Interviewer: The target is a DUF6950 domain-containing protein from Hyphomicrobiales: MLVTFLADLARRPFRWGECDCSLIIADWWRVNHGVDPAAHLRGTYADEPACEALLAREGGRRALVTRLATSVGALPTDTPSPGDFGVVSGGVVTEMPAIMTPDGKWAVKSRRGLIVFAPAEINASWRI

The starting binder is a nanobody, numbered sequentially: QVQLVESGGGLVQAGDSLRLACAASGITSSYYTMGWFRQAPGKEREYIARIYSIFGDTYYADSVKGRYTISRDNAKNTAYLQMNSLKPEDTANYYCAASLMLLRYFGEEDVDYWGQGTQVTVSS

In silico complex, binder last:
């Protein structure tokens, strides 16, 4: 499930308000639990300026992911395992939603594909 | 240091098949994209196929779809391009390319490492 999801994520088009860097966490939760914590967000923005406005109202990507995780009862963890999700920073990314890969790295969805790296910081993480 | 070494090019007749190989060394990530570009004389370089280092996911340009197959030997870090039903217009220098990202679309600006190229000539 994790491997298949990451493969699909790498090849899916990036689309604001449908499949973007933040909504992948909700997609992953839905695949595992059958509930979409971001259902209310889908289709409410369609470009980068609208997404930035939403993120500003939410207090940033970390705050948004935290609110979505809390809304579905996801358990915080300090010791994430493969398939767990969170918000990570390092290199060219700051506080980006991410999913831990089978080999313990973190995958972030970008406009051109999937970036997989070892982050400098795991800002927050939850069990899937 | 990362190196990509192509092999398998040559002269063939129209309708023949040919298999190119690209051996990668020095890549330390388990997550990268390998692919093939080609450049015919007097033409711009054309993206033709890519494969992920993991998951087995492939993509083909329309110009070669159905005739070319890209594959990978994980143990050897080698990508292969099987080219079938070759036509004279497939004559080109074929370049292996790699990116340290799992790319949906593999453009020249996304290439981190290039091979030196291998010539394929298809005579009528």
């Amino acid at each position: 499930m994790l491997v298949t999801f990451l493969a699909d994520l790498a090849r899916r088009p990036f689309r604001w308000g449908e499949c973007d860097c933040s909504l992948i966490i909700a997609d992953w939760w839905r695949v595992n639990h059958g509930v979409d914590p971001a259902a209310h967000l889908r289709g409410t923005y369609a470009d980068e300026p609208a997404c930035e406005a939403l993120l500003a109202r939410e207090g940033g990507r970390r705050a948004l992911v935290t609110r979505l995780a809390t809304s579905v009862g996801a358990l915080p963890t300090d010791t994430p395992s493969p398939g767990d999700f969170g918000v990570v920073s390092g290199g060219v990314v700051t506080e980006m939603p991410a999913i831990m890969t089978p080999d313990g790295k973190w995958a972030v969805k970008s406009r051109r594909g999937l970036i997989v790296f070892a982050p400098a910081e795991i800002n927050a993480s939850w069990r899937i | 240091q990362v190196q990509l070494v192509e092999s398998g090019g040559g002269l063939v007749q129209a309708g023949d098949s040919l298999r190119l190989a690209c051996a990668a060394s020095g890549i330390t990530s388990s997550y990268y994209t390998m692919g093939w570009f080609r450049q015919a004389p007097g033409k711009e370089r054309e993206y033709i196929a890519r494969i992920y280092s993991i998951f087995g996911d492939t993509y083909y340009a329309d110009s070669v779809k159905g005739r070319y197959t890209i594959s990978r030997d994980n143990a050897k870090n080698t990508a292969y391009l099987q080219m079938n039903s070759l036509k004279p217009e497939d004559t080109a220098n074929y370049y292996c390319a790699a990116s340290l990202m799992l790319l949906r679309y593999f453009g020249e600006e996304d290439v981190d490492y290039w091979g030196q190229g291998t010539q394929v000539t298809v005579s009528s």

Designer: All structures and binding effects here are predicted from computer models rather than measured.

Interviewer: Does the binder variant Y52F+Y105D make the association less stable? Y52 rests on target A10 and hydrogen-bonds to its backbone, while Y105 has no lasting contact.

Designer: No, the predicted association becomes more stable, and both substitutions stay. F52 still touches A10 without the hydrogen bond, and D105 gains a backbone hydrogen bond with target R112. Either could be responsible.

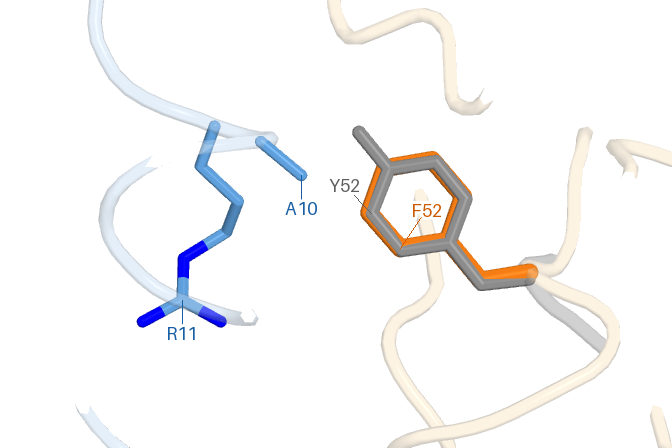
Y52F beside target A10 and R11, with the old side chain gray, the new one orange and target residues blue. Here and below, any dashes link polar atoms that lie close in one sampled model; a bond that most other predictions lack is treated as absent in the text.

Interviewer: How would you classify Y31T+F52Y+R104K? Y31 touches target T101, D103 and V116, F52 touches A10, and R104 lies against R11 and P13.

Designer: Strongly affinity-reducing in the prediction, so it is dropped. No reliable binding geometry emerges. Threonine may be too small to replace Y31's ring, but its effect isn't isolated.

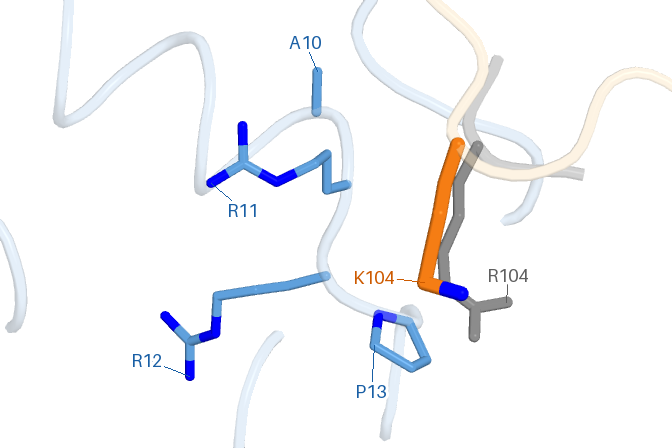
R104K beside target A10, R11, R12 and P13.

Interviewer: Is R104V alone a gain-of-binding variant? That arginine also hydrogen-bonds to the backbone of target R11.

Designer: No, it is predicted to lose binding, so R104 stays. The binder's placement is uncertain. Valine's side chain cannot make that hydrogen bond, which may matter in this design.

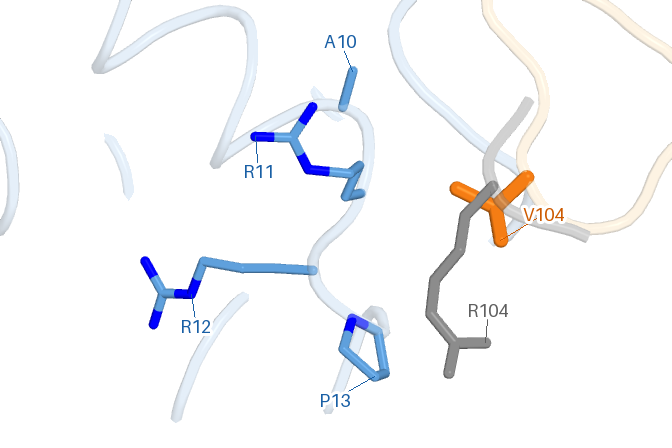
R104V beside target A10 through P13.

Interviewer: Does L102R+D110W improve recognition? L102 touches target A10 and pairs backbones with L114, while D110 forms a salt bridge with target R112.

Designer: No, predicted recognition worsens sharply, and neither is kept. The new contacts are unclear. Putting a charge into a nonpolar patch and removing a salt bridge could both hurt.

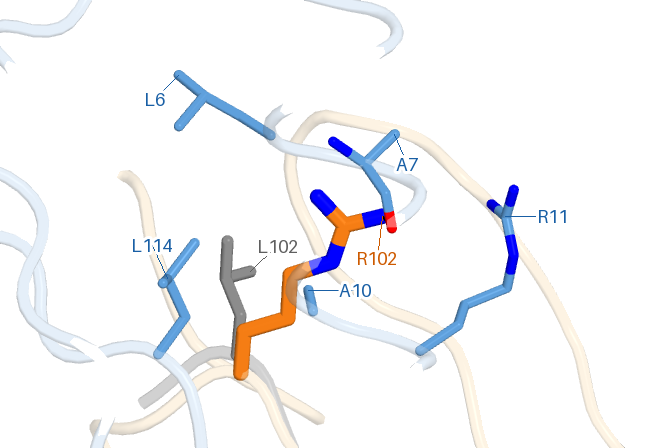
L102R near target L6, A10 and L114.

Interviewer: Gain, loss or no change from D57Q+R104W? D57 forms a salt bridge with target R11, which R104 also contacts.

Designer: A predicted loss, so we discard it. Q57 touches R11 without the charge pairing. W104 spreads over target R12 to F14 and R111 to G113 but lacks the hydrogen bond to R11. Broader coverage apparently doesn't compensate for what the pair gives up.

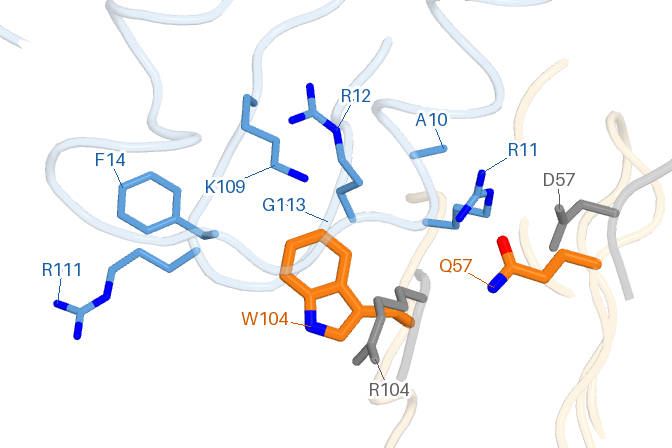
D57Q+R104W near target R11, R12, F14 and R111.

Interviewer: Does S30A+M101K destabilize the association? S30 grazes target D103 and K105, and M101 lies on target R112, G113 and I115.

Designer: Yes, the predicted association is far less stable, and both are set aside. There is no dependable model of the complex, but lysine plausibly sits poorly between a positive arginine and a hydrophobic isoleucine.

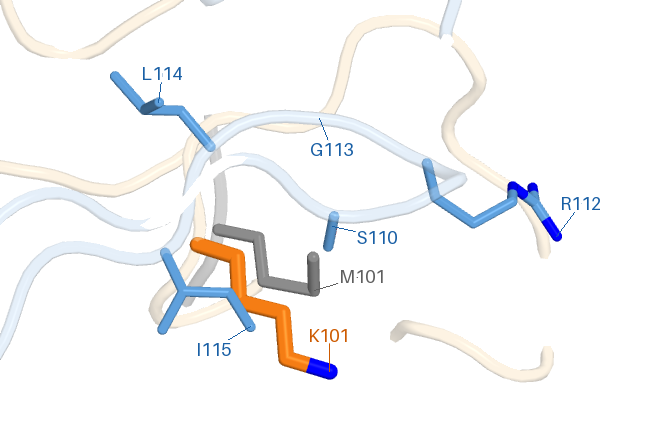
M101K near target R112, G113 and I115.

Interviewer: Is L103H+D110Y affinity-enhancing, affinity-reducing or neutral? Both original residues contact target R112.

Designer: Affinity-reducing, as computed, so the best design so far stands. The bound arrangement is unresolved. Losing leucine's packing or aspartate's charge may contribute.

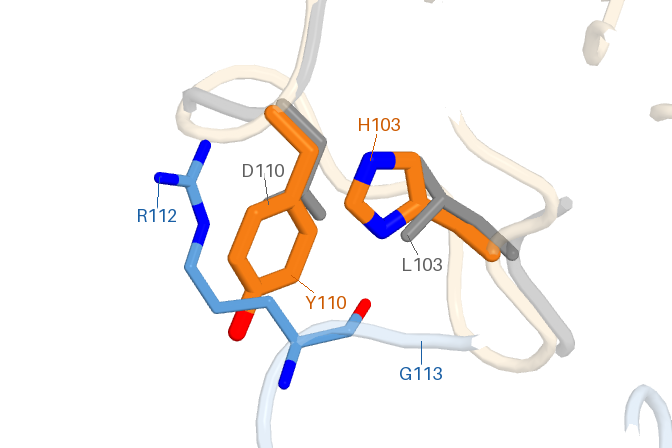
L103H+D110Y beside target R112 and G113.

Interviewer: Should D57N count as a gain of binding? It removes the charge that pairs with target R11.

Designer: Yes, it gains predicted binding and is carried forward. N57 only brushes target A7. Binder Y59 now meets R11, and S30 hydrogen-bonds to target K105. These gains may outweigh the costs: binder R50 approaches the likewise positive R11, L102 leaves A10, and D110 loses its salt bridge.

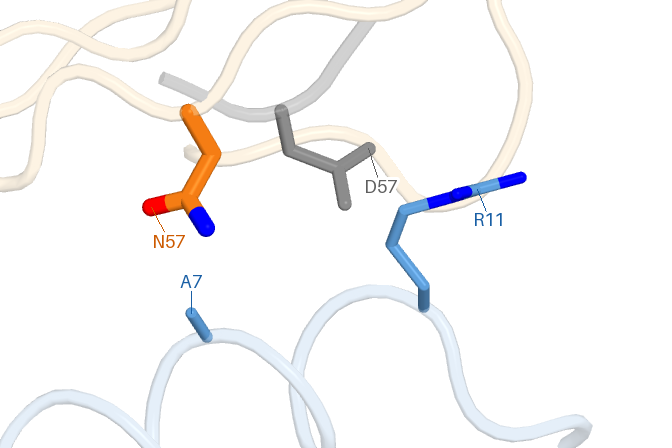
D57N beside target A7 and R11.

Interviewer: Does S53W+M101V+R104V confer better recognition? S53 has no persistent contact, and M101 covers target R112 through I115. R104 touches target R11 and P13 and now pairs backbones with R112.

Designer: Yes, predicted recognition improves, and all three stay. W53 makes no regular contact, V101 retains most of methionine's, and V104 keeps the backbone bond while adding packing against target R12 and R112. Binder D110 replaces binder D112 as the salt-bridge partner of target R112, and S30's hydrogen bond disappears. Since R104V alone fared worse earlier, its effect seems to depend on the surrounding sequence.

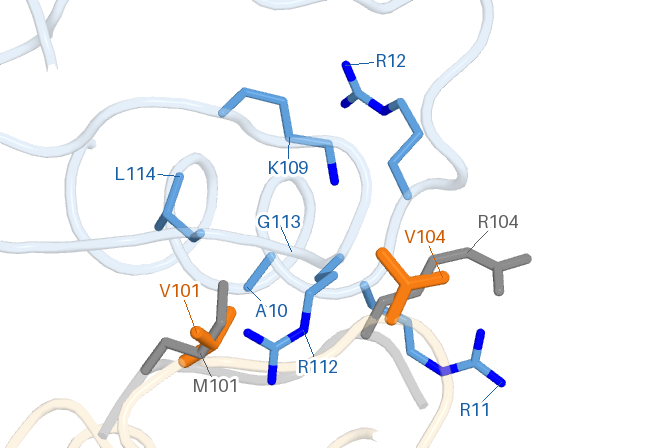
M101V+R104V near target R11, R12, R112 and G113.

Interviewer: Is N57S+Y59L+S99N a gain, a loss or no change? N57 skims target A7, Y59 leans on R11, and S99 hardly reaches R112.

Designer: A computed loss, so none is retained. S57 reaches R11, L59 loses contact, and N99 remains peripheral. Binder F55 also trades target V3 for A10. Removing the tyrosine ring from beside the arginine is one possible cause.

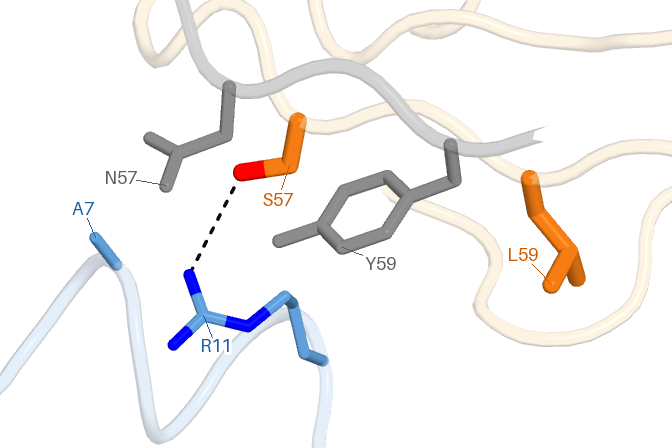
N57S+Y59L beside target A7 and R11.

Interviewer: Does D105Y+V111A make the complex less stable? D105 now only brushes target R11, and V111 has no consistent contact.

Designer: No, it is predicted to be more stable and becomes the best design so far. Y105 grazes target P13, and A111 stays off the interface. Binder F52 gains packing against R11, while V104 loses it against R112. These small shifts don't clearly explain the improvement.

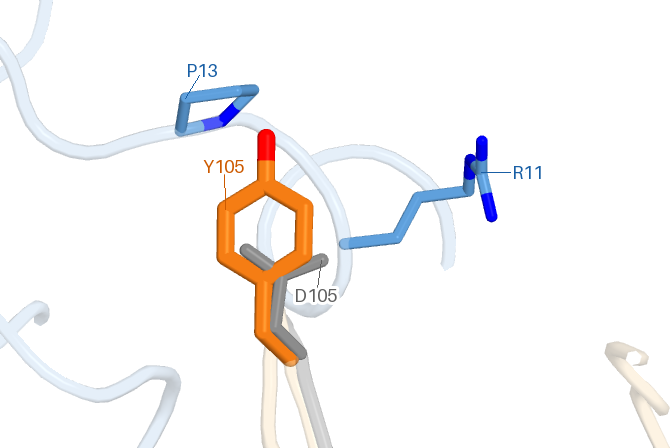
D105Y beside target R11 and P13.

Interviewer: How do you classify R50G+F52P+D110A? R50 sits near the positive target R11, F52 touches A10 and R11, and D110 pairs with R112.

Designer: It is expected to reduce affinity greatly and is rejected. The binder cannot be placed reliably. Glycine and proline may disturb CDR2's shape, and losing the ring and salt bridge could outweigh any relief from repulsion.

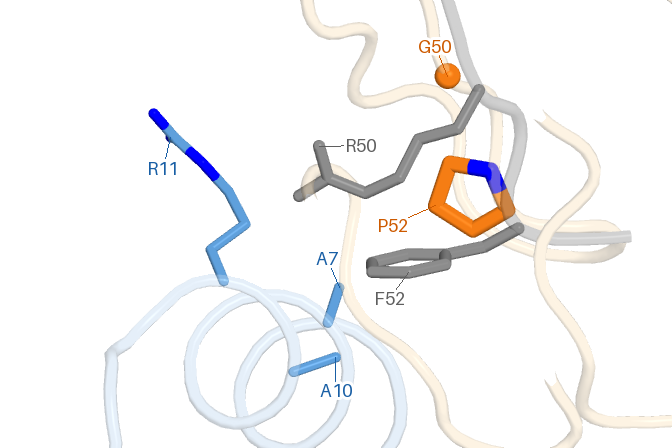
R50G+F52P near target A7, A10 and R11.

Interviewer: Would F52Y+I54V+E108D gain binding? Of these, only F52 regularly touches the target, at A10 and R11.

Designer: Yes, predicted binding increases, and all three are adopted. Y52 hydrogen-bonds to the backbone of both A10 and R11, while V54 and D108 make no lasting contact. The restored hydroxyl is a plausible contributor, although an earlier variant improved while removing it.

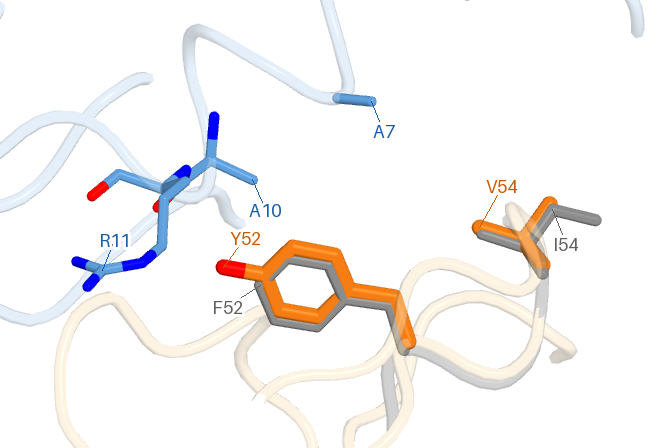
F52Y+I54V near target A7, A10 and R11.

Interviewer: Does L103E improve recognition? The leucine rests against target R112.

Designer: No, predicted recognition worsens, so leucine stays. E103 keeps the packing and adds a salt bridge to R112, which binder S99 and V104 also engage. Contacts alone don't explain the loss. Stripping water from glutamate may cost more than the pairing returns, especially with D110 already there.

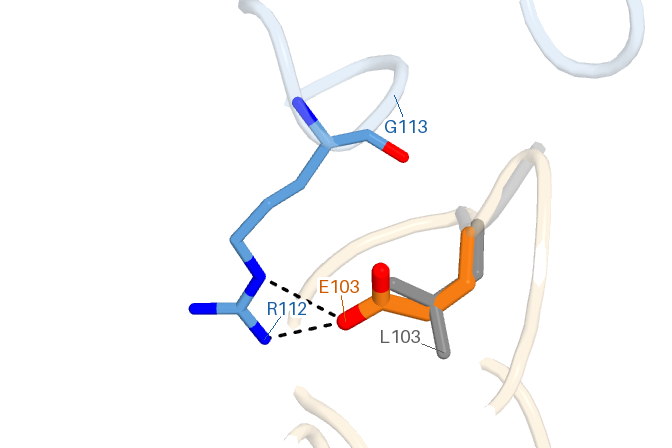
L103E beside target R112 and G113.

Interviewer: Gain, loss or no change from Y31M+L102Y? Y31 hydrogen-bonds to target T101 and D103 and touches K105 and V116. L102 sits against target A10 and L114.

Designer: A large predicted loss, with no trustworthy bound structure, so neither stays. Methionine lacks tyrosine's hydroxyl, and a ring at 102 may crowd the backbone pairing, but the two effects can't be separated.

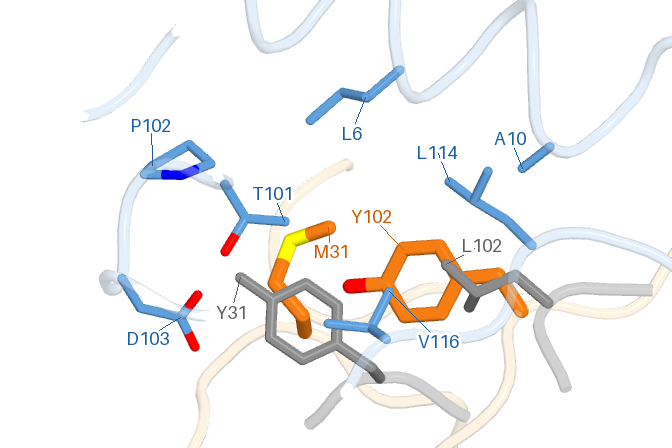
Y31M+L102Y near target A10, T101, D103, L114 and V116.

Interviewer: Which design is best overall?

Designer: The one carrying S53W+I54V+D57N+M101V+R104V+E108D+V111A, with positions 52 and 105 back to tyrosine. Its interface is confidently modelled, and its predicted binding is far better than at the start: QVQLVESGGGLVQAGDSLRLACAASGITSSYYTMGWFRQAPGKEREYIARIYWVFGNTYYADSVKGRYTISRDNAKNTAYLQMNSLKPEDTANYYCAASLVLLVYFGDEDADYWGQGTQVTVSS

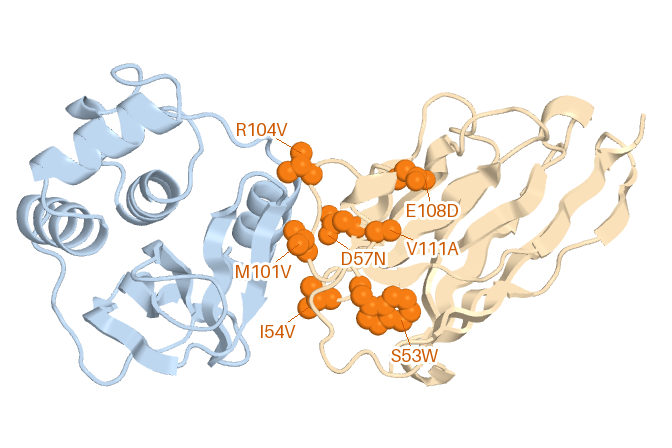
The final complex, with the target pale blue, the binder pale orange and side chains that differ from the start as orange spheres.

Interviewer: What does this target want from a binder?

Designer: The predictions favor aliphatic side chains at binder positions 101 to 104 in CDR3. They cover target A10 to P13 and R112 to I115, with backbone hydrogen bonds to R112 and L114, while an acidic binder D110 complements R112.

Aromatic binder residues supply most of the rest. Y31 bonds to target T101 and D103, Y52 bonds to the backbone at A10 and R11, Y59 leans on R11, and F55 covers the target helix at V3, L6 and A7. At binder position 57, neutral asparagine is preferred to aspartate, so a target arginine doesn't always reward another acid.

The predictions argue against glutamate at binder position 103. More tentatively, because these substitutions came in combinations, they disfavor positive charge at 101 or 102, a bulky ring at 102, proline at 52, and replacing Y31, Y59 or D110.